# Tuning a minibinder against Candida Mrp8p

The target is Mrp8p from Candida, or possibly one domain of it.

Target sequence: MSELSKLNEAKAKVAELEALVKKQASVMVQARQKLVDVELRNKKNQAAQNINQQPALDLTDYVNNDDIVQLVTELQTQLDALEARTMRRTYNATVQGDDEKLAPITNKDGDLPDFALPVTLKEFKSLEKIDLIRLGVFYEIILPDGEEIDHALQQTNSKEAILDINKKKDIIELSKNFDEDQANEIYDELARYFGIKHRRNSDGW

Starting binder sequence: GIRRLSDLSPAEIRELFRQIAAYFEQRERLQEQYARALARAGGDHRARWRVYLRYARRMRRKRRRFFARILRDFFFQ

Folding the sequences together gives this model.
Amino acid sequence: MSELSKLNEAKAKVAELEALVKKQASVMVQARQKLVDVELRNKKNQAAQNINQQPALDLTDYVNNDDIVQLVTELQTQLDALEARTMRRTYNATVQGDDEKLAPITNKDGDLPDFALPVTLKEFKSLEKIDLIRLGVFYEIILPDGEEIDHALQQTNSKEAILDINKKKDIIELSKNFDEDQANEIYDELARYFGIKHRRNSDGW
Amino acid sequence: GIRRLSDLSPAEIRELFRQIAAYFEQRERLQEQYARALARAGGDHRARWRVYLRYARRMRRKRRRFFARILRDFFFQ
């Protein structure tokens, strides 16, 4: 390995650490965006009811002190989940020994899977294609293709229903759509999500 | 009683968002301290786990105190 390659590896590690810090800042921006979105949704609901309701329905019931407490509780819950993932990824980035344990990472909804996660770095490195596909669906790394999204949009506006398309599929059947190179790409994305440094595709990031 | 967000003056709303931004900046600094502490703990995985637990407690405490202060100062009379 050349001196330039070693320098590039060191630069890549620094960039990973900086990206983790920047992801944390992005998470804080997303939390601010969610607060704004809830406020806007509440104002839209008030305006819509005023237009559609002729009885003097008091919309204050939708934006009362319960709404403020619920907003704060929801934001705290989201920040708890985001904080936990960030801190656990930072911890996992320090794991180097094959027998060292990994901190589990929740998905975007704050959930852990009902199937077993790899406990050690060695177990993570040993994940097979079927396991990678199952994890890829759970962590939303494997997403529906454009045709599936287009068909779903004709039927619903629910983002959650569209994201769930792959969760309804048989994992064994879904795995047939992926070759070994694609599985290794999924491995690298899972490693990034878990904060693990190891990669199977050294040309990927 | 409890005030609603719509009850805040524009000056109060600006101050609320200033305090939120300041809190997130403090959390960013604390996350950087945590990453450095993990690096200093080195190859001992038990020491790194204790650093994680210590900083997780600190961050949770700061978050809880911040939101309690926001509720008291802007929304509880």

Every structure and outcome here was computed rather than measured, with each effect drawn from a comparison of predicted interfaces.

## Contacts along both binder helices

The first mutant combined I20M, Y34R, R48M and Y52F. The binder's Ile20 had grazed target Arg32, while Tyr34 had packed against target Met87 and Thr90 and hydrogen-bonded to the Met87 backbone. Binder Arg48 had rested on target Tyr91 and Thr94, with a hydrogen bond to Thr94 and a salt bridge to Glu100. Binder Tyr52 had touched target Met87 and hydrogen-bonded to Arg88.

This mutant was predicted to bind far worse than the start, and it had no reliable placement on the target. Losing several polar links together may have been responsible, but no single swap could be blamed.

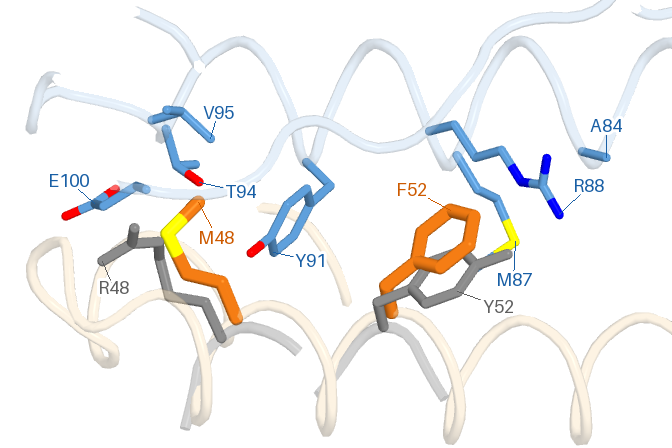
R48M and Y52F, laid onto the earlier pose near target Arg88, Tyr91, Thr94 and Glu100, with old side chains gray, new ones orange and target residues blue. Dashes in these pictures mark polar contacts in a single prediction; the discussion ignores those that don't recur across predictions.

Next came R4L, L5F, F67Q and L71R. In the binder's opening loop, Arg4 had contacted target Val63 and Asn64, and Leu5 had brushed Ile68. On its second helix, Phe67 had covered target Val72, Gln76 and Leu79, and Leu71 had touched Val72. The mutant ranked far lower, and its position on the target was uncertain. Polar side chains plausibly suited this greasy patch poorly, although the loop swaps could also have contributed.

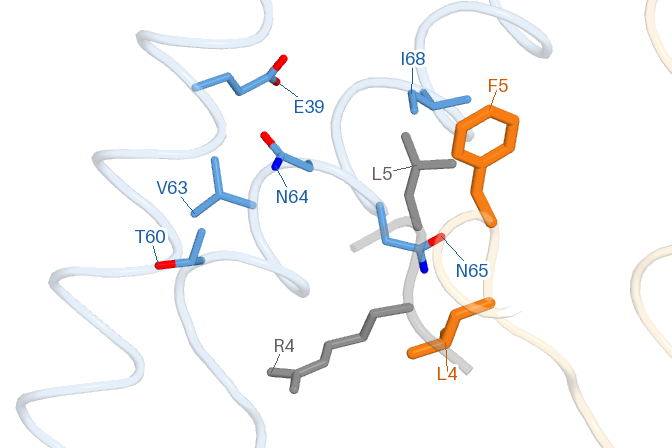
L5F and R4L near target Val63, Asn64 and Ile68.

## The first helix and its neighbors

Q31Y replaced a glutamine on the binder's first helix that only skimmed target Thr86 and Met87. The swap was predicted to diminish binding, so the starting design stayed in place. The tyrosine packed against Thr86, but the binder shifted: its Ile2 gained target Val69 and its Arg4 lost Val63. In this setting, the larger ring may not have fitted without disturbing the pose.

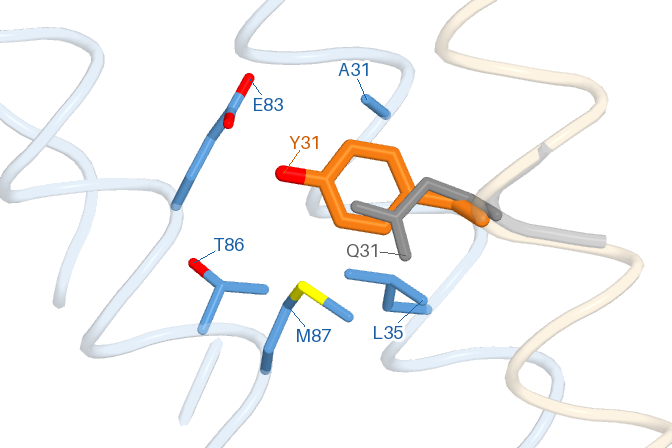
Q31Y near target Thr86 and Met87, with the old binder laid onto the new pose.

Another mutant carried I13R, F17R, A21K and A56S. Binder Ile13 and Phe17 had no consistent partner on the target, Ala21 just reached target Arg32, and Ala56, on the second helix, lay against target Met87. The combination ranked higher and became the best design so far, carrying all four swaps forward.

None of the new charged residues made a lasting contact, and Ser56 only grazed Met87. The binder had repositioned, however. Its Trp49 gained target Lys101 and its Tyr52 gained Tyr91 and Ala103, while its opening loop let go of target Asn65 and Val63. The new seating may explain the gain, but which swap caused it was unclear.

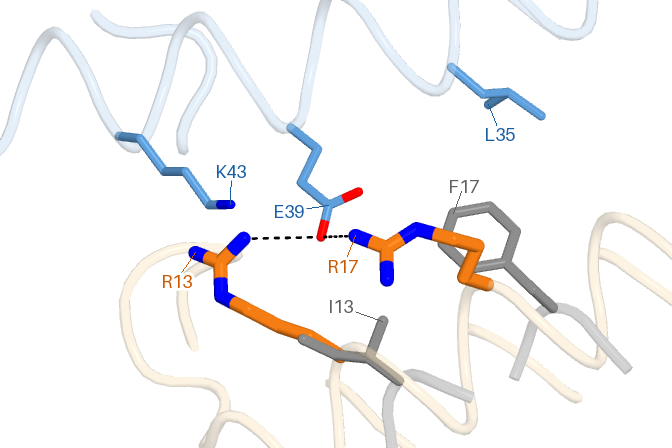
F17R and I13R near target Leu35, Glu39 and Lys43.

Y34M changed the binder tyrosine that packed on target Met87 and Thr90 and bonded to the Met87 backbone. It was expected to reduce affinity sharply relative to the best design so far. Methionine kept both packing partners, and binder Ile2 regained target Asn65, but the hydrogen bond was gone. This suggested that nonpolar contact alone could not replace the tyrosine's rigid ring and hydroxyl.

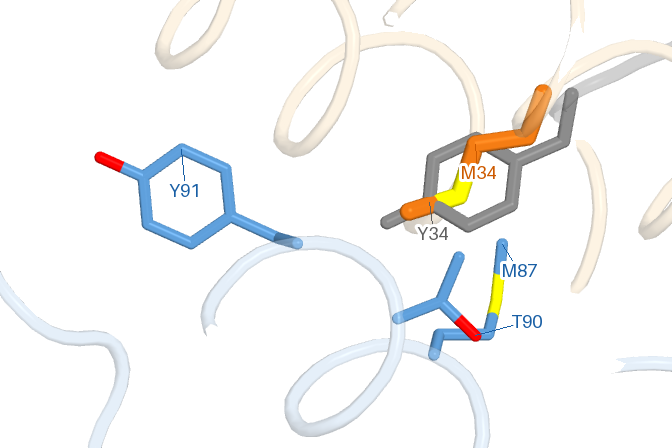
Y34M beside target Met87, Thr90 and Tyr91.

## The second helix and the surface around target Tyr91

L71F enlarged a binder leucine that sat against target Ile68 and Val72. The mutant ranked worse and was set aside. In a shifted pose, the phenylalanine touched target Val69 instead, and binder Phe67 lost Val72. The ring probably fitted this spot less well than leucine, at a cost to its neighbor.

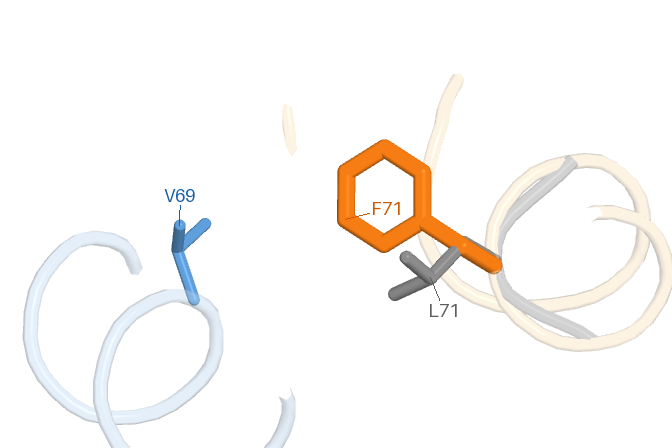
L71F beside target Val69, with the old binder laid onto the new pose.

R17Q, Y23E, L38R and M59E were tried together. Binder Arg17 had no regular contact, Tyr23 lightly touched target Glu83, Leu38 lay on target Thr90, Tyr91 and Thr94, and Met59 rested on target Met87. Predicted binding was far worse, and no dependable pose emerged. The swaps had put charges at nonpolar contacts and acids near target Glu83, either of which might have been costly.

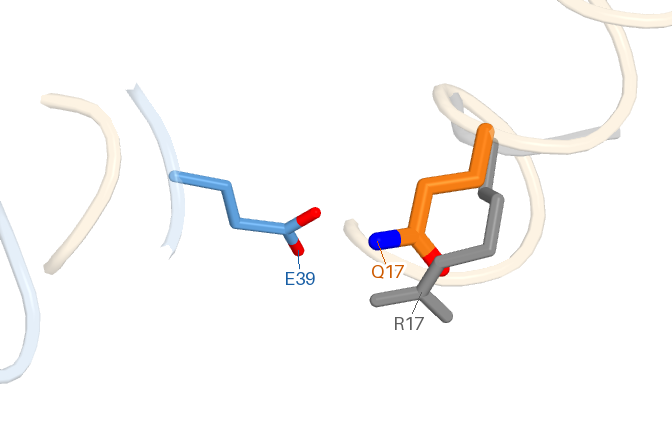
R17Q, laid onto the earlier pose near target Glu39.

Y52L altered the binder tyrosine that hydrogen-bonded to target Arg88 and packed against Arg88, Tyr91 and Ala103. This swap was predicted to boost binding, and it joined the best design so far. Leucine gave up the hydrogen bond and Ala103, but nestled among target Met87, Arg88 and Tyr91. A compact nonpolar side chain apparently suited this site better than a long aromatic one. A hydrogen bond to a flexible arginine can be worth little when water competes for it.

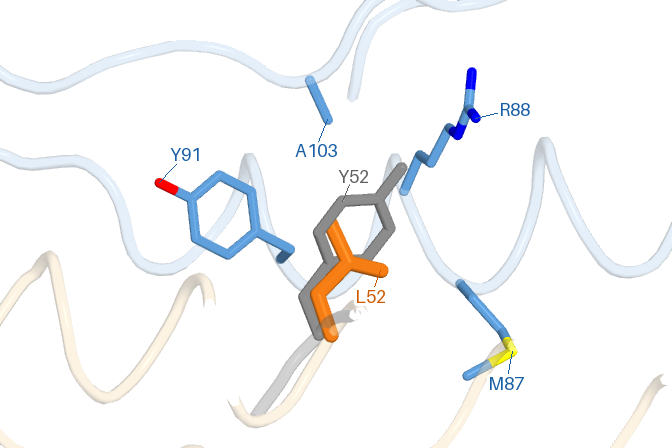
Y52L among target Met87, Arg88, Tyr91 and Ala103.

L38F put an aromatic ring in place of the binder leucine lying on target Thr90 and Tyr91. The mutant ranked far below the best design so far, and could not be placed with confidence. With no new contacts to inspect, crowding was only a guess, though the earlier group containing a long arginine here had also fared badly.

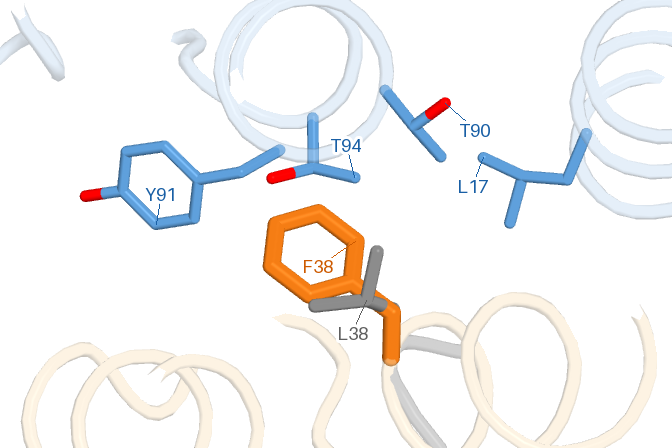
L38F, laid onto the earlier pose near target Leu17, Thr90, Tyr91 and Thr94.

R48Q shortened and neutralized the binder arginine that packed on target Tyr91 and Thr94, hydrogen-bonded to Thr94 and paired with Glu100. It was predicted to bind worse. Glutamine kept the Tyr91 contact and a hydrogen bond to Thr94, but lost the salt bridge and the packing on Thr94. Arginine's reach and positive charge both seemed useful here.

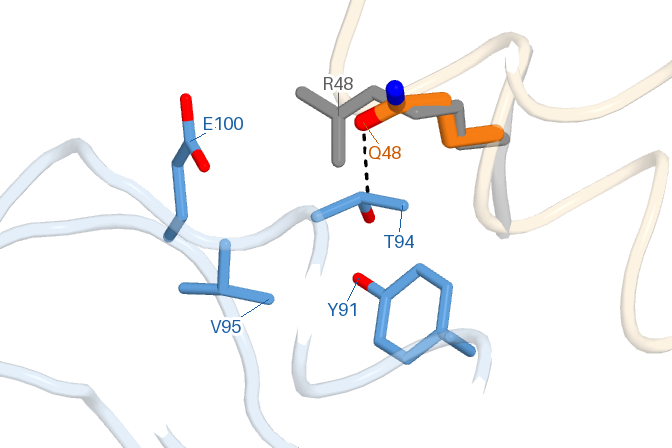
R48Q near target Tyr91, Thr94 and Glu100.

## The middle of the interface

E32N removed a negative charge from the binder's first helix, at a position with no persistent target contact. The ranking was essentially unchanged, and the swap was not kept. Asparagine found no partner either, as might be expected for a residue outside the contact surface.

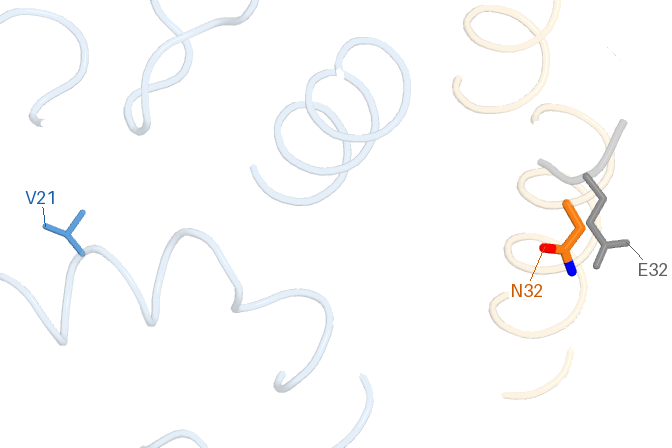
E32N near target Val21.

R63N replaced a binder arginine that packed against target Leu79 and Asp80 and formed salt bridges with Asp80 and Glu83. The mutant was predicted to bind about as well as before, and Arg63 was retained. Asparagine made only a hydrogen bond to Asp80. Elsewhere, binder Ala35 and Ala39 met target Leu17 and Val14, respectively, and binder Arg36 paired with target Glu18. These gains may have offset the loss, or the original salt bridges may have contributed little.

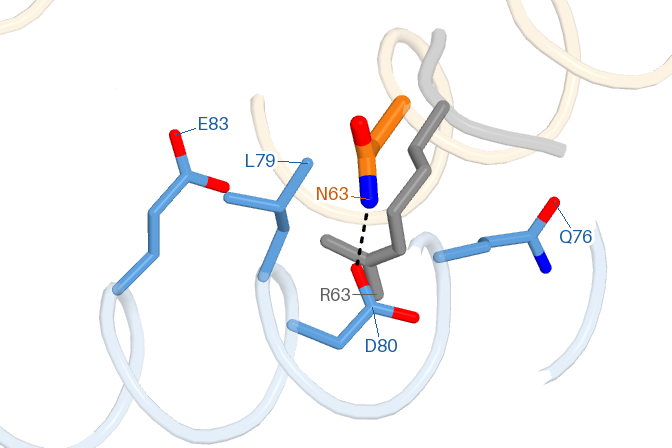
R63N near target Leu79, Asp80 and Glu83.

R27A trimmed the binder arginine that leaned on target Glu83 and formed a salt bridge with it. Expected affinity hardly moved, so the best design so far stood. Alanine made no steady contact, but binder Met59 and Arg63 now packed on Glu83, and binder Phe67 reached target Leu75. Neighboring residues seemed able to compensate.

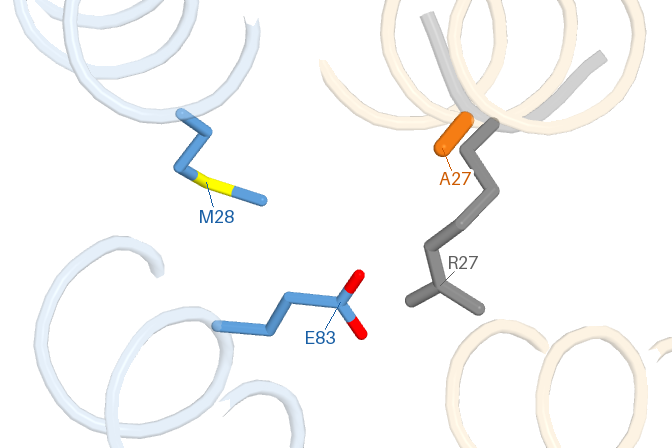
R27A near target Met28 and Glu83.

M59A cut back the binder methionine resting on target Met87. This mutant ranked about level with the best design so far and was not adopted. Alanine barely reached target Glu83 and Met87. The long side chain was probably dispensable because binder Tyr34 and Leu52 also covered Met87.

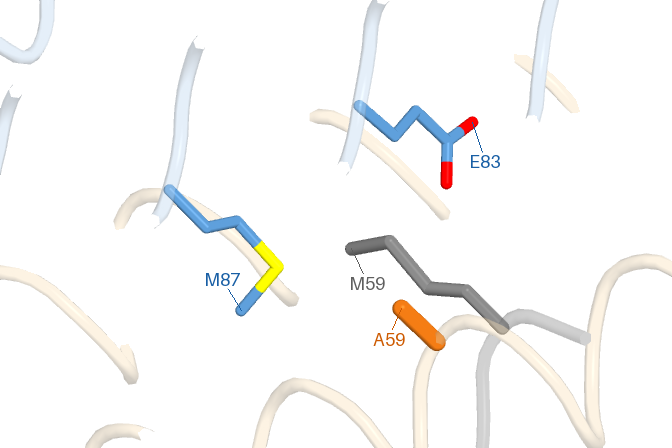
M59A near target Glu83 and Met87.

## Around target Thr86 and Met87

Y34I returned to the binder tyrosine that lay on target Met87 and Thr90 and hydrogen-bonded to the Met87 backbone. The swap was predicted to diminish binding greatly, and it left no trustworthy pose. Like methionine, isoleucine has neither a ring nor a hydroxyl, which strengthened the inference that tyrosine's particular shape and bonding mattered.

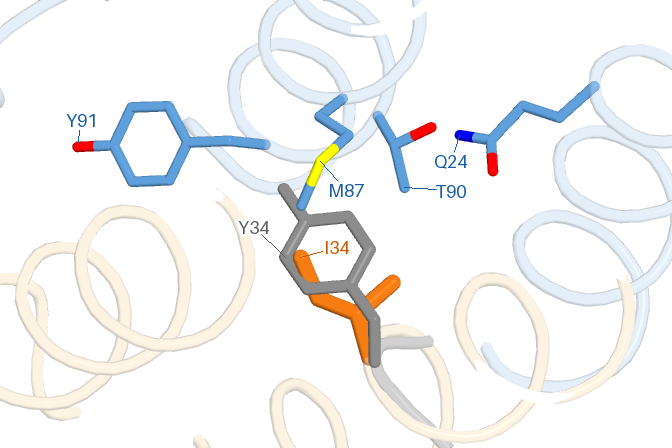
Y34I, laid onto the earlier pose near target Met87, Thr90 and Tyr91.

Q31Y was then tried on a binder that now carried I13R, F17R, A21K, Y52L and A56S. Here Gln31 had no stable contact with the target. The swap was expected to enhance affinity, and the mutant became the best design so far.

The tyrosine spanned target Val21 and Gln24 on one side and Thr86 and Met87 on the other. Binder Phe67 also gained target Leu75, while binder Arg27 lost its packing on Glu83. Since the same swap had ranked lower in the starting design, the intervening changes had probably seated the binder so that the ring could reach both surfaces.

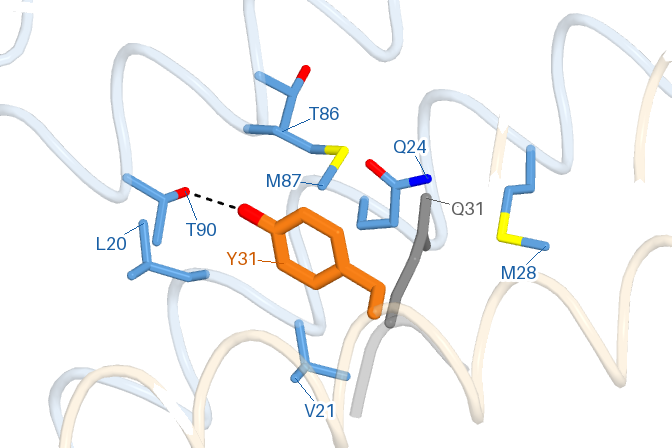
Q31Y among target Val21, Gln24, Thr86 and Met87.

K21E, Y31W, S56A and R60I formed another mutant. Binder Lys21 had brushed target Arg32, Tyr31 had spanned target Val21, Gln24, Thr86 and Met87, Ser56 had grazed Met87, and Arg60 had formed a salt bridge with target Asp80. Together, the swaps ranked far worse and were dropped.

Glu21 made no lasting contact, and Trp31 kept Thr86 and Met87 but lost Val21 and Gln24. Ala56 packed on Met87, and Ile60 touched Asp80 without being able to pair with its charge. Binder Phe24 and Phe67 also lost target Leu79 and Leu75, respectively. These losses plausibly added up, but the swaps' separate shares were unknown.

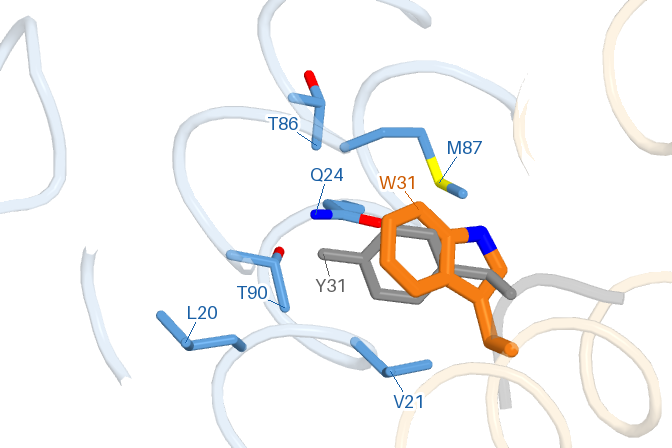
Y31W near target Val21, Gln24, Thr86 and Met87.

## What Mrp8p wants from a binder

The best design overall carried I13R, F17R, A21K, Q31Y, Y52L and A56S. It ranked far better than the start, and its interface was predicted with confidence.

Final binder sequence: GIRRLSDLSPAERRELRRQIKAYFEQRERLYEQYARALARAGGDHRARWRVLLRYSRRMRRKRRRFFARILRDFFFQ

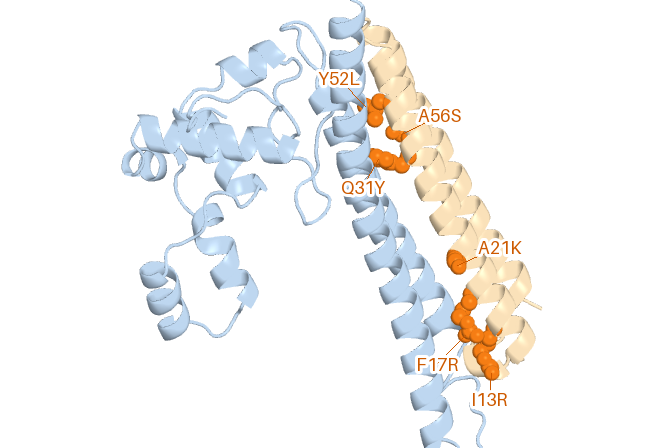
The final complex, with the target pale blue, the binder pale orange and side chains that differ from the start shown as orange spheres.

The predictions favored close packing on the target surface from Thr86 to Thr94. Binder position 34 called for tyrosine, with its hydrogen bond to the target's Met87 backbone. Positions 38 and 52 did better with leucine than with an aromatic ring, and position 48 favored an arginine reaching target Thr94 and Glu100. Tyrosine at 31 helped only after other swaps were in place.

Farther along, binder Phe24, Phe67 and Leu71 covered a largely nonpolar stretch including target Met28, Val72, Leu75 and Leu79. Leucine was preferred to phenylalanine at 71, while the two phenylalanines were never changed on their own. Binder positions 27, 32, 59 and 63 each tolerated a smaller side chain, even where salt bridges were lost.

The predictions argued against replacing binder Tyr34, neutralizing Arg48 or enlarging Leu38 and Leu71 and, less certainly, against putting charges into the nonpolar contacts.